# A nanobody against glutathione S-transferase rho

## The starting interface

The target was glutathione S-transferase rho from Clupeocephala, possibly a single domain of it, and the binder was a 126-residue nanobody.

Target sequence: MHYMVPFMISYECIRRLLCMQRQHSCQSVVFILHFFSFYLQVPTFKHGDIVVNESFAACLYLESAFKSQGTRLIPDDPAEQALVYQRMFETNNLQQKMYEVAFYEHYVPEGERLESALKRNKESLVAELKLWDGYLEKMGKGSYLAGKSFTMADVVCFPIIAFFPRLHCPRERCPRLMEYYEMLKDRPSIKASWPPHWLEKPEGPDTLKNL

Starting nanobody: QVQLVESGGGLVQAGDSLRLSCAASGRDLRFNAMAWFRQAPGKEREFVAAIDIPFEGKYYADSVRGRFTISKDNAKNTVNLRMNSLKSEDTAIYYCAAQDVNNRGYLDDPRGYDYWGQGTQVTVSS

The two are predicted to dock like this:
Amino acid sequence: MHYMVPFMISYECIRRLLCMQRQHSCQSVVFILHFFSFYLQVPTFKHGDIVVNESFAACLYLESAFKSQGTRLIPDDPAEQALVYQRMFETNNLQQKMYEVAFYEHYVPEGERLESALKRNKESLVAELKLWDGYLEKMGKGSYLAGKSFTMADVVCFPIIAFFPRLHCPRERCPRLMEYYEMLKDRPSIKASWPPHWLEKPEGPDTLKNL
Amino acid sequence: QVQLVESGGGLVQAGDSLRLSCAASGRDLRFNAMAWFRQAPGKEREFVAAIDIPFEGKYYADSVRGRFTISKDNAKNTVNLRMNSLKSEDTAIYYCAAQDVNNRGYLDDPRGYDYWGQGTQVTVSS
Repeated sequence: MHYMVPFMISYECIRRLLCMQRQHSCQSVVFILHFFSFYLQVPTFKHGDIVVNESFAACLYLESAFKSQGTRLIPDDPAEQALVYQRMFETNNLQQKMYEVAFYEHYVPEGERLESALKRNKESLVAELKLWDGYLEKMGKGSYLAGKSFTMADVVCFPIIAFFPRLHCPRERCPRLMEYYEMLKDRPSIKASWPPHWLEKPEGPDTLKNL
Repeated sequence: QVQLVESGGGLVQAGDSLRLSCAASGRDLRFNAMAWFRQAPGKEREFVAAIDIPFEGKYYADSVRGRFTISKDNAKNTVNLRMNSLKSEDTAIYYCAAQDVNNRGYLDDPRGYDYWGQGTQVTVSS
């Protein structure tokens, strides 16, 4: 199953966000982005002799390698750390379910499209959004995804969450998630990481408008 | 059965502008990306620009950033490359490429593209 997103754009946003949080100069960290064919779907990250093919693994490497610089994004306490990792991996569920609605006609050939299948995909996405709203409700007003501090969970999740307002998802489907988005969108590191084409054309298609 | 046909190439002076078009035709035109590559004599094919079809994200080689603009006309299934401030080093055969919806290659890698046009010559004289 091939759910190709412009992963370059999401990965580039994550990379810029990490650099802004850890060190204000991304030029002090050598990135060699290798784009490989059929077997490597994600940008390849290189730092010296280290090669990492997964964006989350690259983020964890950067956090560990530059641990003494900038804002720490992964707490040392094992329980707090586990919640950060849990939220990071849960982003995949949100992303996948969003793609199955927003890009249904891109991935499903015309002769295989079913209104009932799209309806089930929409119901699944609504349920996922409710779950994410619940995470923030339990954390309390003004909280981040894994607690009271900005962490790696926010770094990797925010680029995916930012698609929902761009694709016109109704605010009532995820009011806490939208409050969270509004709280973070003007953070300096996030503003600096905004995709250039989103600045040029802020409104995306209406693919989530009737969710 | 997917076909890509480039047009708009030609001979121009340095500093001029030129617009390339790539028309796609076929039964199933679901692409993840469309791109322009170029090849100068004696050189390897190099990436110029790409557009991500689902999100309209645009990506440029450093050598053309700020001078070239890629865009897509969805109604005509065409991708355009507007080339401003042309230089003699932009002289090359320009190829249109498309990545099938089932391909998982990256936007700046020629191996990530399933369909290719025949190319159109751009020559920039001083």

Residues are numbered sequentially along each chain, not by an antibody scheme. Nothing was measured in a lab: every structure and outcome came from computational prediction.

All three binding loops met the target. In CDR1, R30 hydrogen-bonded to the backbone of target H106 and Y107 and lay against P109, while N32 hydrogen-bonded to H106. In CDR2, P54 rested on target F103 and H106, F55 on F103 and F163, and Y59 on M8, and E56 formed a salt bridge with K201. In CDR3, V101 contacted target H106 and Y107, and R104 and Y106 sat by target Q41.

## CDR2 and CDR3

The first candidate carried P54W, replacing the CDR2 proline that lay against target F103 and H106. Predicted binding dropped sharply. The model could not place the binder with confidence, so there were no new contacts to interpret. The large indole may have been hard to accommodate in this version of the interface.

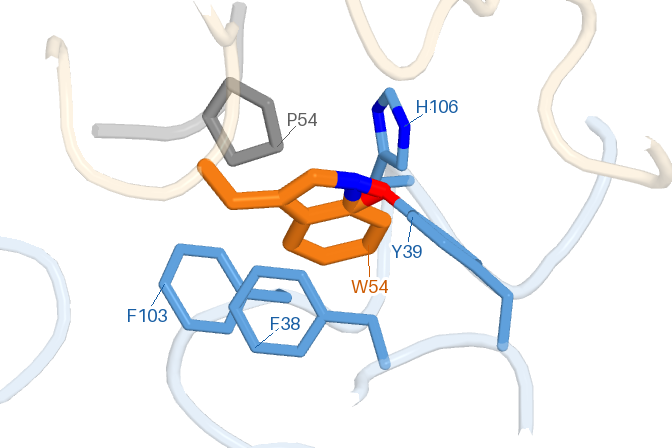
P54W near target F38, Y39, F103 and H106, with the old side chain gray, the new one orange and target residues blue. Throughout, dashed lines are the polar contacts of just the one model drawn; the discussion ignores those that don't recur across predictions.

R111E reversed a charge in CDR3, at a residue with no stable target contact. When it was introduced, modelled binding held about steady. The glutamate made no lasting contact either, which probably explains the tolerance. The pose shifted, and binder R104 lost its packing and backbone hydrogen bond with target Q41 at no evident cost. The swap was not kept.

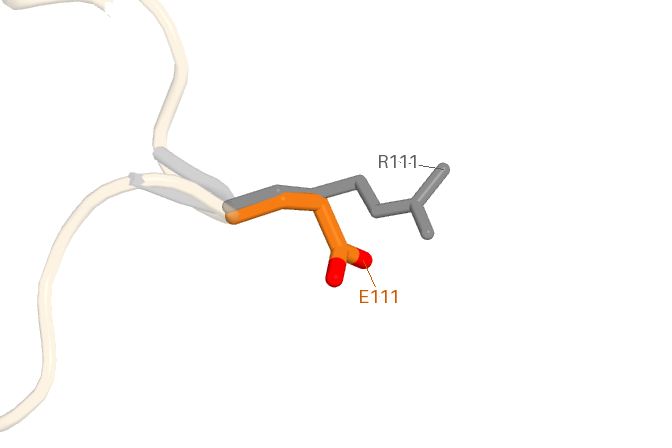
R111E, with the old binder laid onto the new pose and no target residue close enough to draw.

L107P changed another CDR3 residue without a consistent contact. The computed verdict was roughly neutral for binding. The proline settled against target F7 and M8, but the binder moved and R104 again lost those same contacts with Q41. Gain and loss may have cancelled, and the starting design remained the best so far.

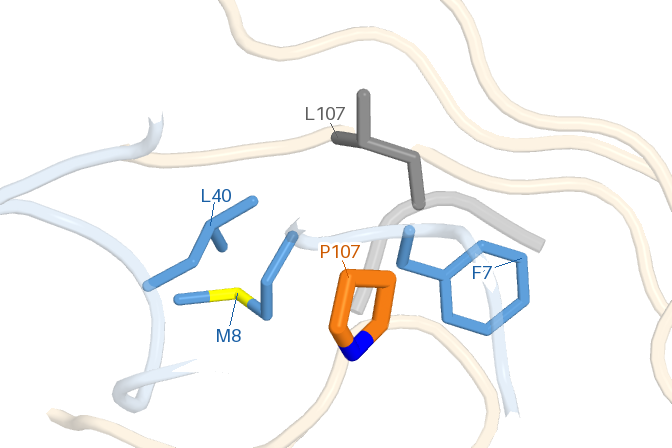
L107P beside target F7, M8 and L40.

The next candidate combined P54W with R104N. The proline had touched target F103 and H106, and the arginine had packed against and hydrogen-bonded to Q41. For this variant, predicted binding strength grew, and both swaps were carried forward.

In a shifted pose, W54 lay against target Y99 and F103 and hydrogen-bonded to Y107, while N104 kept a hydrogen bond to Q41. Binder F55 left F103 and gained W198, I53 reached H106, and E56 reached H197. An indole offers a broad face and an NH donor, both suited to this aromatic patch. Since P54W alone had fared so poorly, the shorter residue at 104 may have allowed the binder to settle where the tryptophan fitted. R104N was never tried alone.

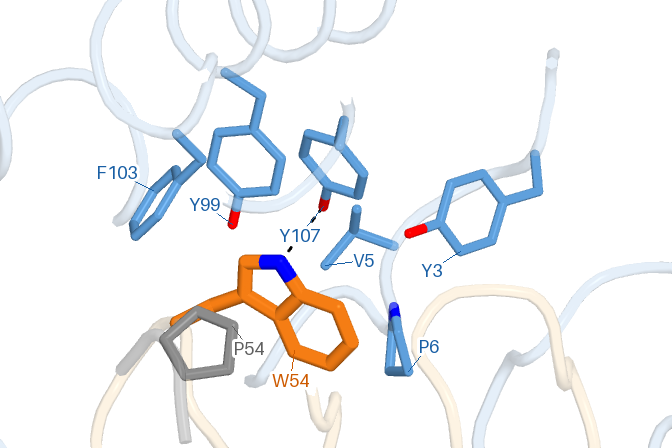
P54W near target Y99, F103 and Y107, with the old binder laid onto the new pose.

F55I and V101M came together. Binder F55 had packed against target P159, F163 and W198, with a backbone hydrogen bond to H197, and V101 had touched H106 and Y107. As for predicted binding, it was essentially unaffected.

The isoleucine kept F163 and W198, lost P159, and made backbone hydrogen bonds to H197 and W198. The methionine kept the valine's partners. As the pose moved, binder W54 gained H106 but lost its hydrogen bond to Y107, and E56 formed a salt bridge with target R166. Both positions seemed to accept another hydrophobic side chain, but neither swap was retained.

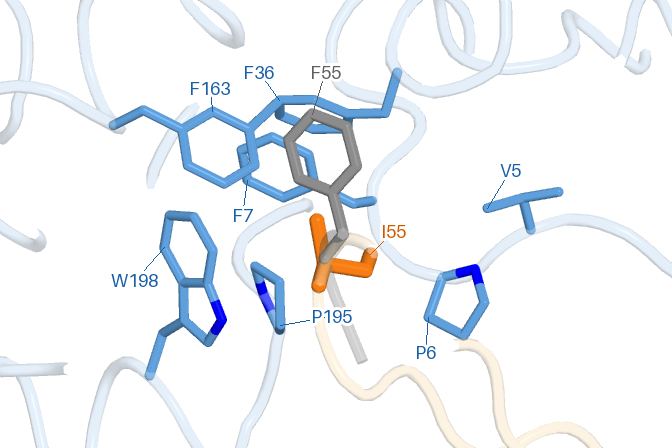
F55I among target P6, F163, P195 and W198.

G57A and Y59M were tried in CDR2, where the glycine had no regular contact and the tyrosine now rested on target F35. Binding fell steeply in the model, which gave no reliable pose. The loop may have needed glycine's backbone freedom, the tyrosine's ring, or both; the pair could not separate these explanations.

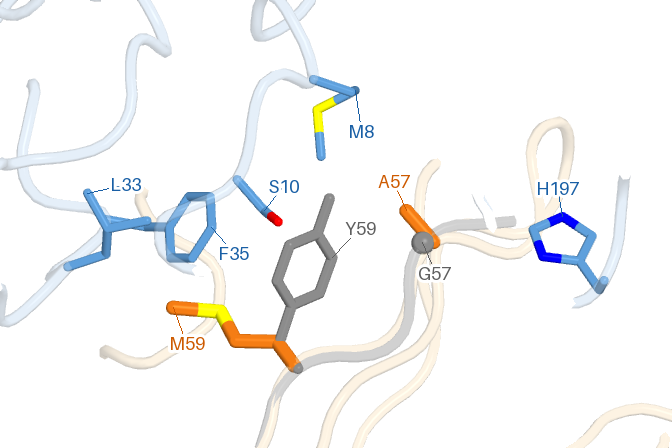
Y59M and G57A laid onto the earlier design's pose, near target M8, F35 and H197.

E56Q removed the charge from a binder residue that lay against target H197 and hydrogen-bonded to it. With this swap in the best design so far, predicted binding declined severely, and the placement became uncertain. Glutamine is similar in size and can still hydrogen-bond, so the negative charge probably mattered, especially with target R166 and K201 nearby.

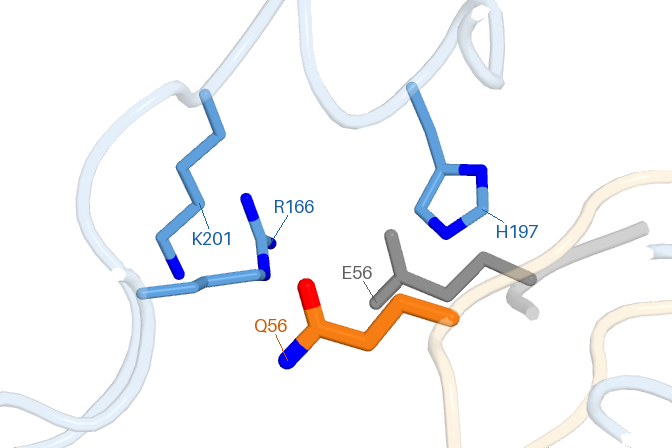
E56Q near target R166, H197 and K201.

Y106Q replaced the CDR3 tyrosine that now hydrogen-bonded to target N53. The computed verdict was strongly destabilizing for binding, and no dependable pose emerged. A polar group alone was apparently not enough: glutamine lacks the tyrosine's reach and rigid ring.

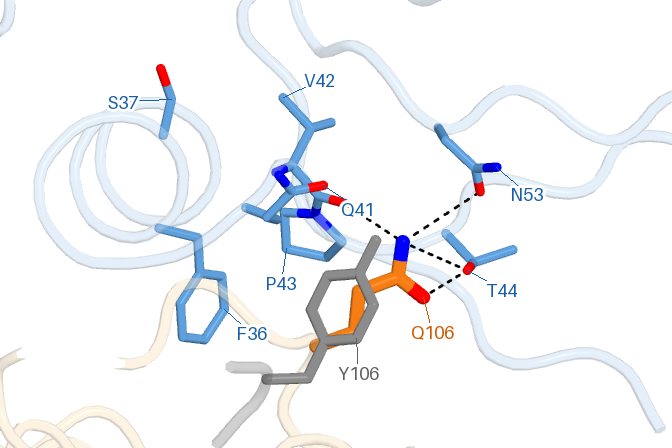
Y106Q near target Q41, V42, T44 and N53.

## CDR1 and its neighbouring loops

One candidate paired D28N, at a CDR1 position with no stable contact, with W54L. The tryptophan had packed against target Y99 and F103 and hydrogen-bonded to Y107. For this variant, modelled binding weakened.

N28 only grazed target E110. L54 contacted F103 and H106, as the original proline had. In the altered pose, binder F55 left W198 for M4 and F103, and I53 lost H106. Leucine's smaller surface and lack of a donor were a plausible cause, although D28N could have contributed.

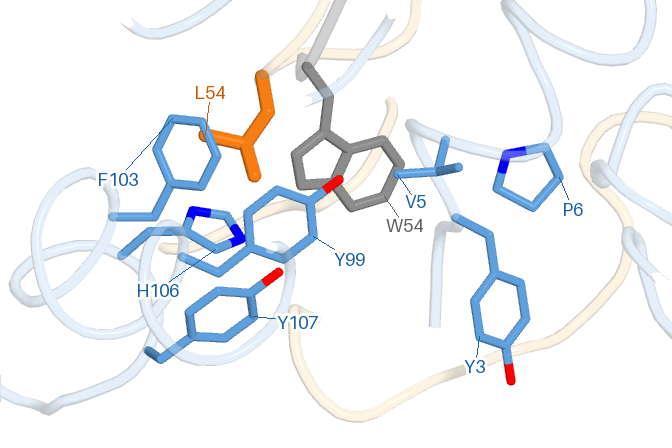
W54L near target Y99, F103, H106 and Y107.

R30I was combined with D108L. Binder R30 had hydrogen-bonded to the backbone of target H106 and lain against H106 and P109, while D108, in CDR3, had no steady partner. Predicted binding suffered badly, leaving no trustworthy pose. An isoleucine side chain cannot donate a hydrogen bond to a backbone carbonyl, but losing the aspartate might also have disturbed CDR3.

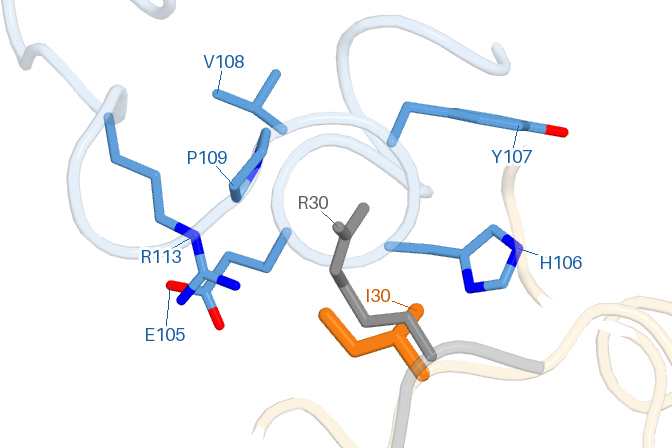
R30I laid onto the earlier design's pose, near target H106, Y107 and P109.

F31I and Y106F were tried together. Binder F31 had only brushed target H106, and binder Y106 had hydrogen-bonded to N53. Binding dropped steeply according to the model, and the binder could not be confidently positioned. Phenylalanine keeps the ring but lacks the hydroxyl, so the missing hydrogen bond was a reasonable suspect, though F31I could not be excluded.

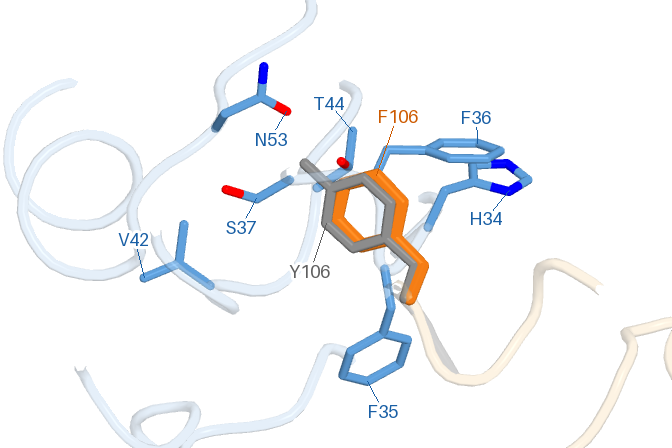
Y106F laid onto the earlier design's pose, near target F36, V42, T44 and N53.

## CDR3 and CDR2 revisited

Y106R changed the same tyrosine, the partner of target N53, on its own. When it was introduced, computed binding declined sharply, again without a credible pose. Arginine has length and hydrogen-bond donors, but it is flexible and charged. Taken with the glutamine and phenylalanine candidates, this suggested a need for both the ring and the hydroxyl.

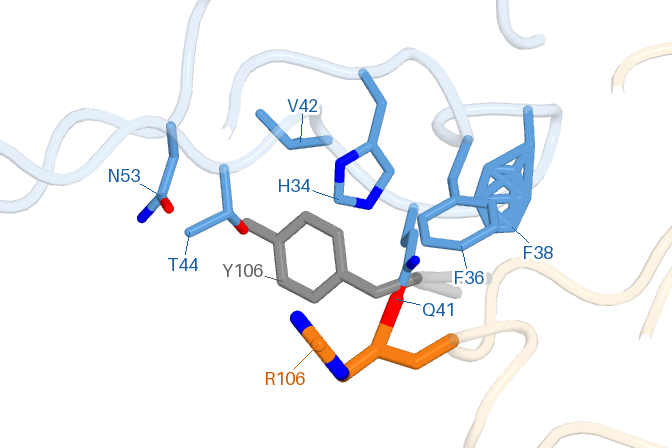
Y106R near target Q41, V42, T44 and N53.

I53V trimmed a methyl group from the CDR2 residue lying against target H106. The predicted verdict was stabilizing for binding, and this became the best design so far. Valine kept the same partner while the pose shifted, so the contacts did not explain the gain. A slightly smaller side chain may have let the loop seat more comfortably.

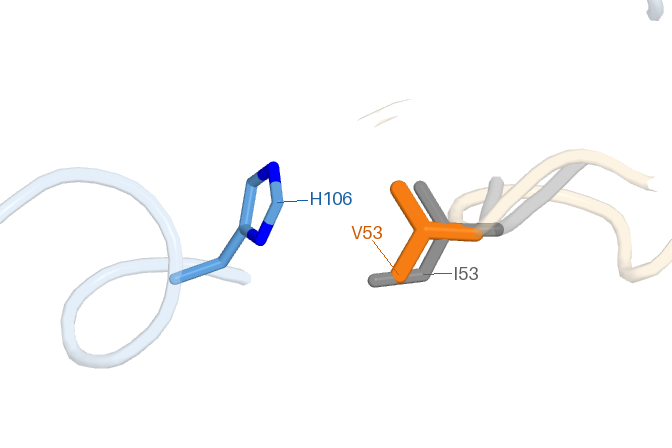
I53V beside target H106.

K58P replaced a CDR2 lysine that had no persistent target contact. For this variant, expected binding strength increased, and the swap was carried forward. The pose adjusted, and the proline lay against target P196. It probably helped by adding a compact nonpolar contact, and it may also have stiffened the loop.

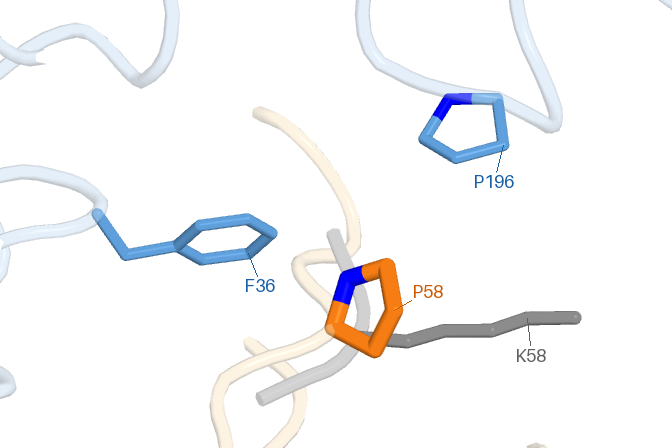
K58P near target F36 and P196.

W54P restored the original proline in place of the tryptophan, which had been packing against target Y99, F103 and Y107 and hydrogen-bonding to Y107. Modelled binding suffered heavily.

The proline contacted only F103 and H106. The binder shifted, with R30 and V53 losing their packing on target H106, F55 trading P159 for F103, and P58 gaining H197. This single swap showed how much the design now depended on W54, which probably held its neighbours in position as well as making its own contacts. The value of tryptophan here evidently depended on the rest of the binder.

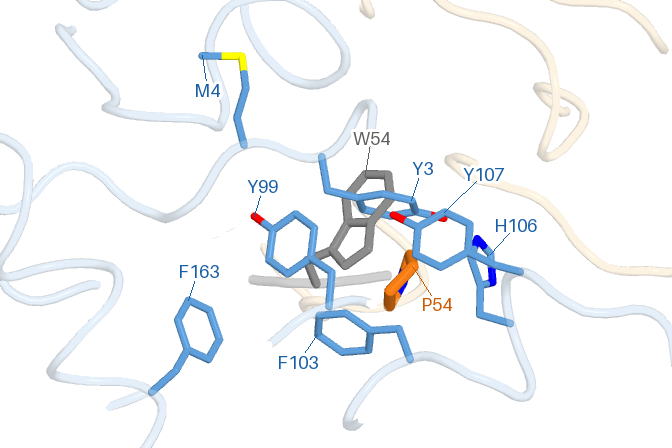
W54P near target Y99, F103, H106 and Y107.

G105L was tried at a CDR3 glycine with no steady contact. Predicted binding stayed about level. The leucine only skimmed target Y39, probably burying too little surface to help. The pose shifted and binder E56 gained a salt bridge with target R166, again without a net benefit. The swap was left out.

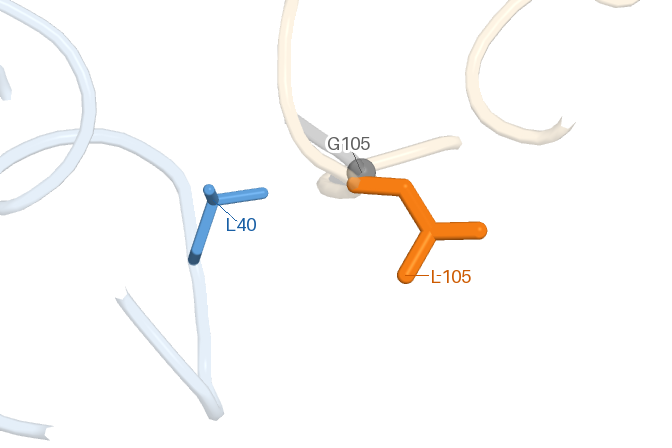
G105L near target L40, with the old binder laid onto the new pose.

F31I returned, this time with V53A. Binder F31 had lightly touched target H106, and V53 had packed against it. When both entered the best design so far, computed binding declined.

I31 still brushed H106, while A53 only grazed F103 and H106. The pose moved, and binder Y106 gained target V42. Alanine may have been too small to preserve the packing, but neither swap was isolated. F31I was compatible with a defined pose here, which tentatively pointed to Y106F as the larger problem in their earlier pairing.

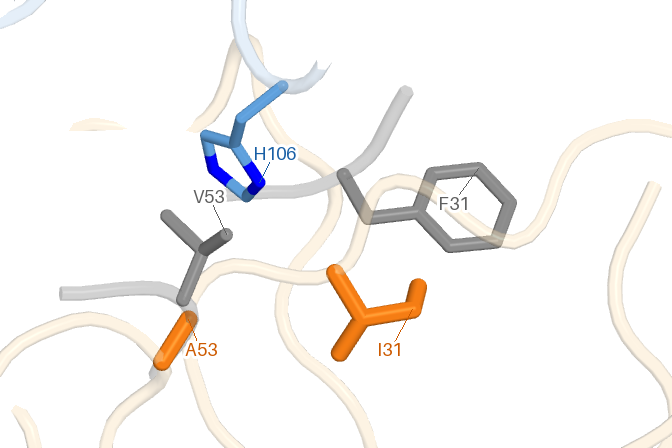
V53A and F31I near target H106.

## The resulting interface

The best design overall carried I53V, P54W, K58P and R104N. Its predicted binding was far better than that of the start, although the modelled interface was only moderately confident.

Final nanobody: QVQLVESGGGLVQAGDSLRLSCAASGRDLRFNAMAWFRQAPGKEREFVAAIDVWFEGPYYADSVRGRFTISKDNAKNTVNLRMNSLKSEDTAIYYCAAQDVNNNGYLDDPRGYDYWGQGTQVTVSS

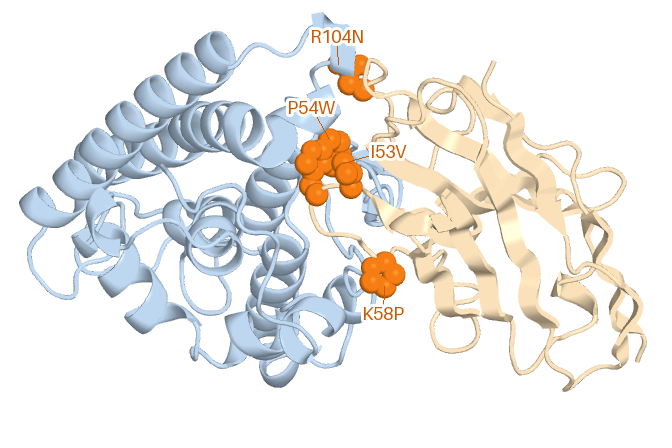
The whole final complex, with the target pale blue, the binder pale orange and side chains that differ from the start as orange spheres.

The predictions favored a binder that covers the target's helical aromatic patch of Y99, F103, H106 and Y107. Tryptophan at binder 54 served it best, supplying both packing and a hydrogen bond, but only in designs that also carried N104. Around target H106, the favored arrangement had valine at 53, hydrogen bonds from R30 and N32, and a hydrophobic residue at 101.

At the patch formed by target F163 and P196 to W198, the predictions favored a hydrophobic side chain at binder 55, a negatively charged glutamate at 56 and proline at 58. In CDR3 they favored tyrosine at 106, whose hydrogen-bond partner moved from target N53 to E54 in the final model.

The clearest things to avoid were neutralizing binder E56, replacing Y106, and shrinking W54 once the interface had formed around it. Changes at R30, F31, G57, Y59 and D108, and alanine at 53, also called for caution, although each was tested only in a pair. Swaps at the peripheral positions 105, 107 and 111 brought no predicted advantage, even when they added contacts.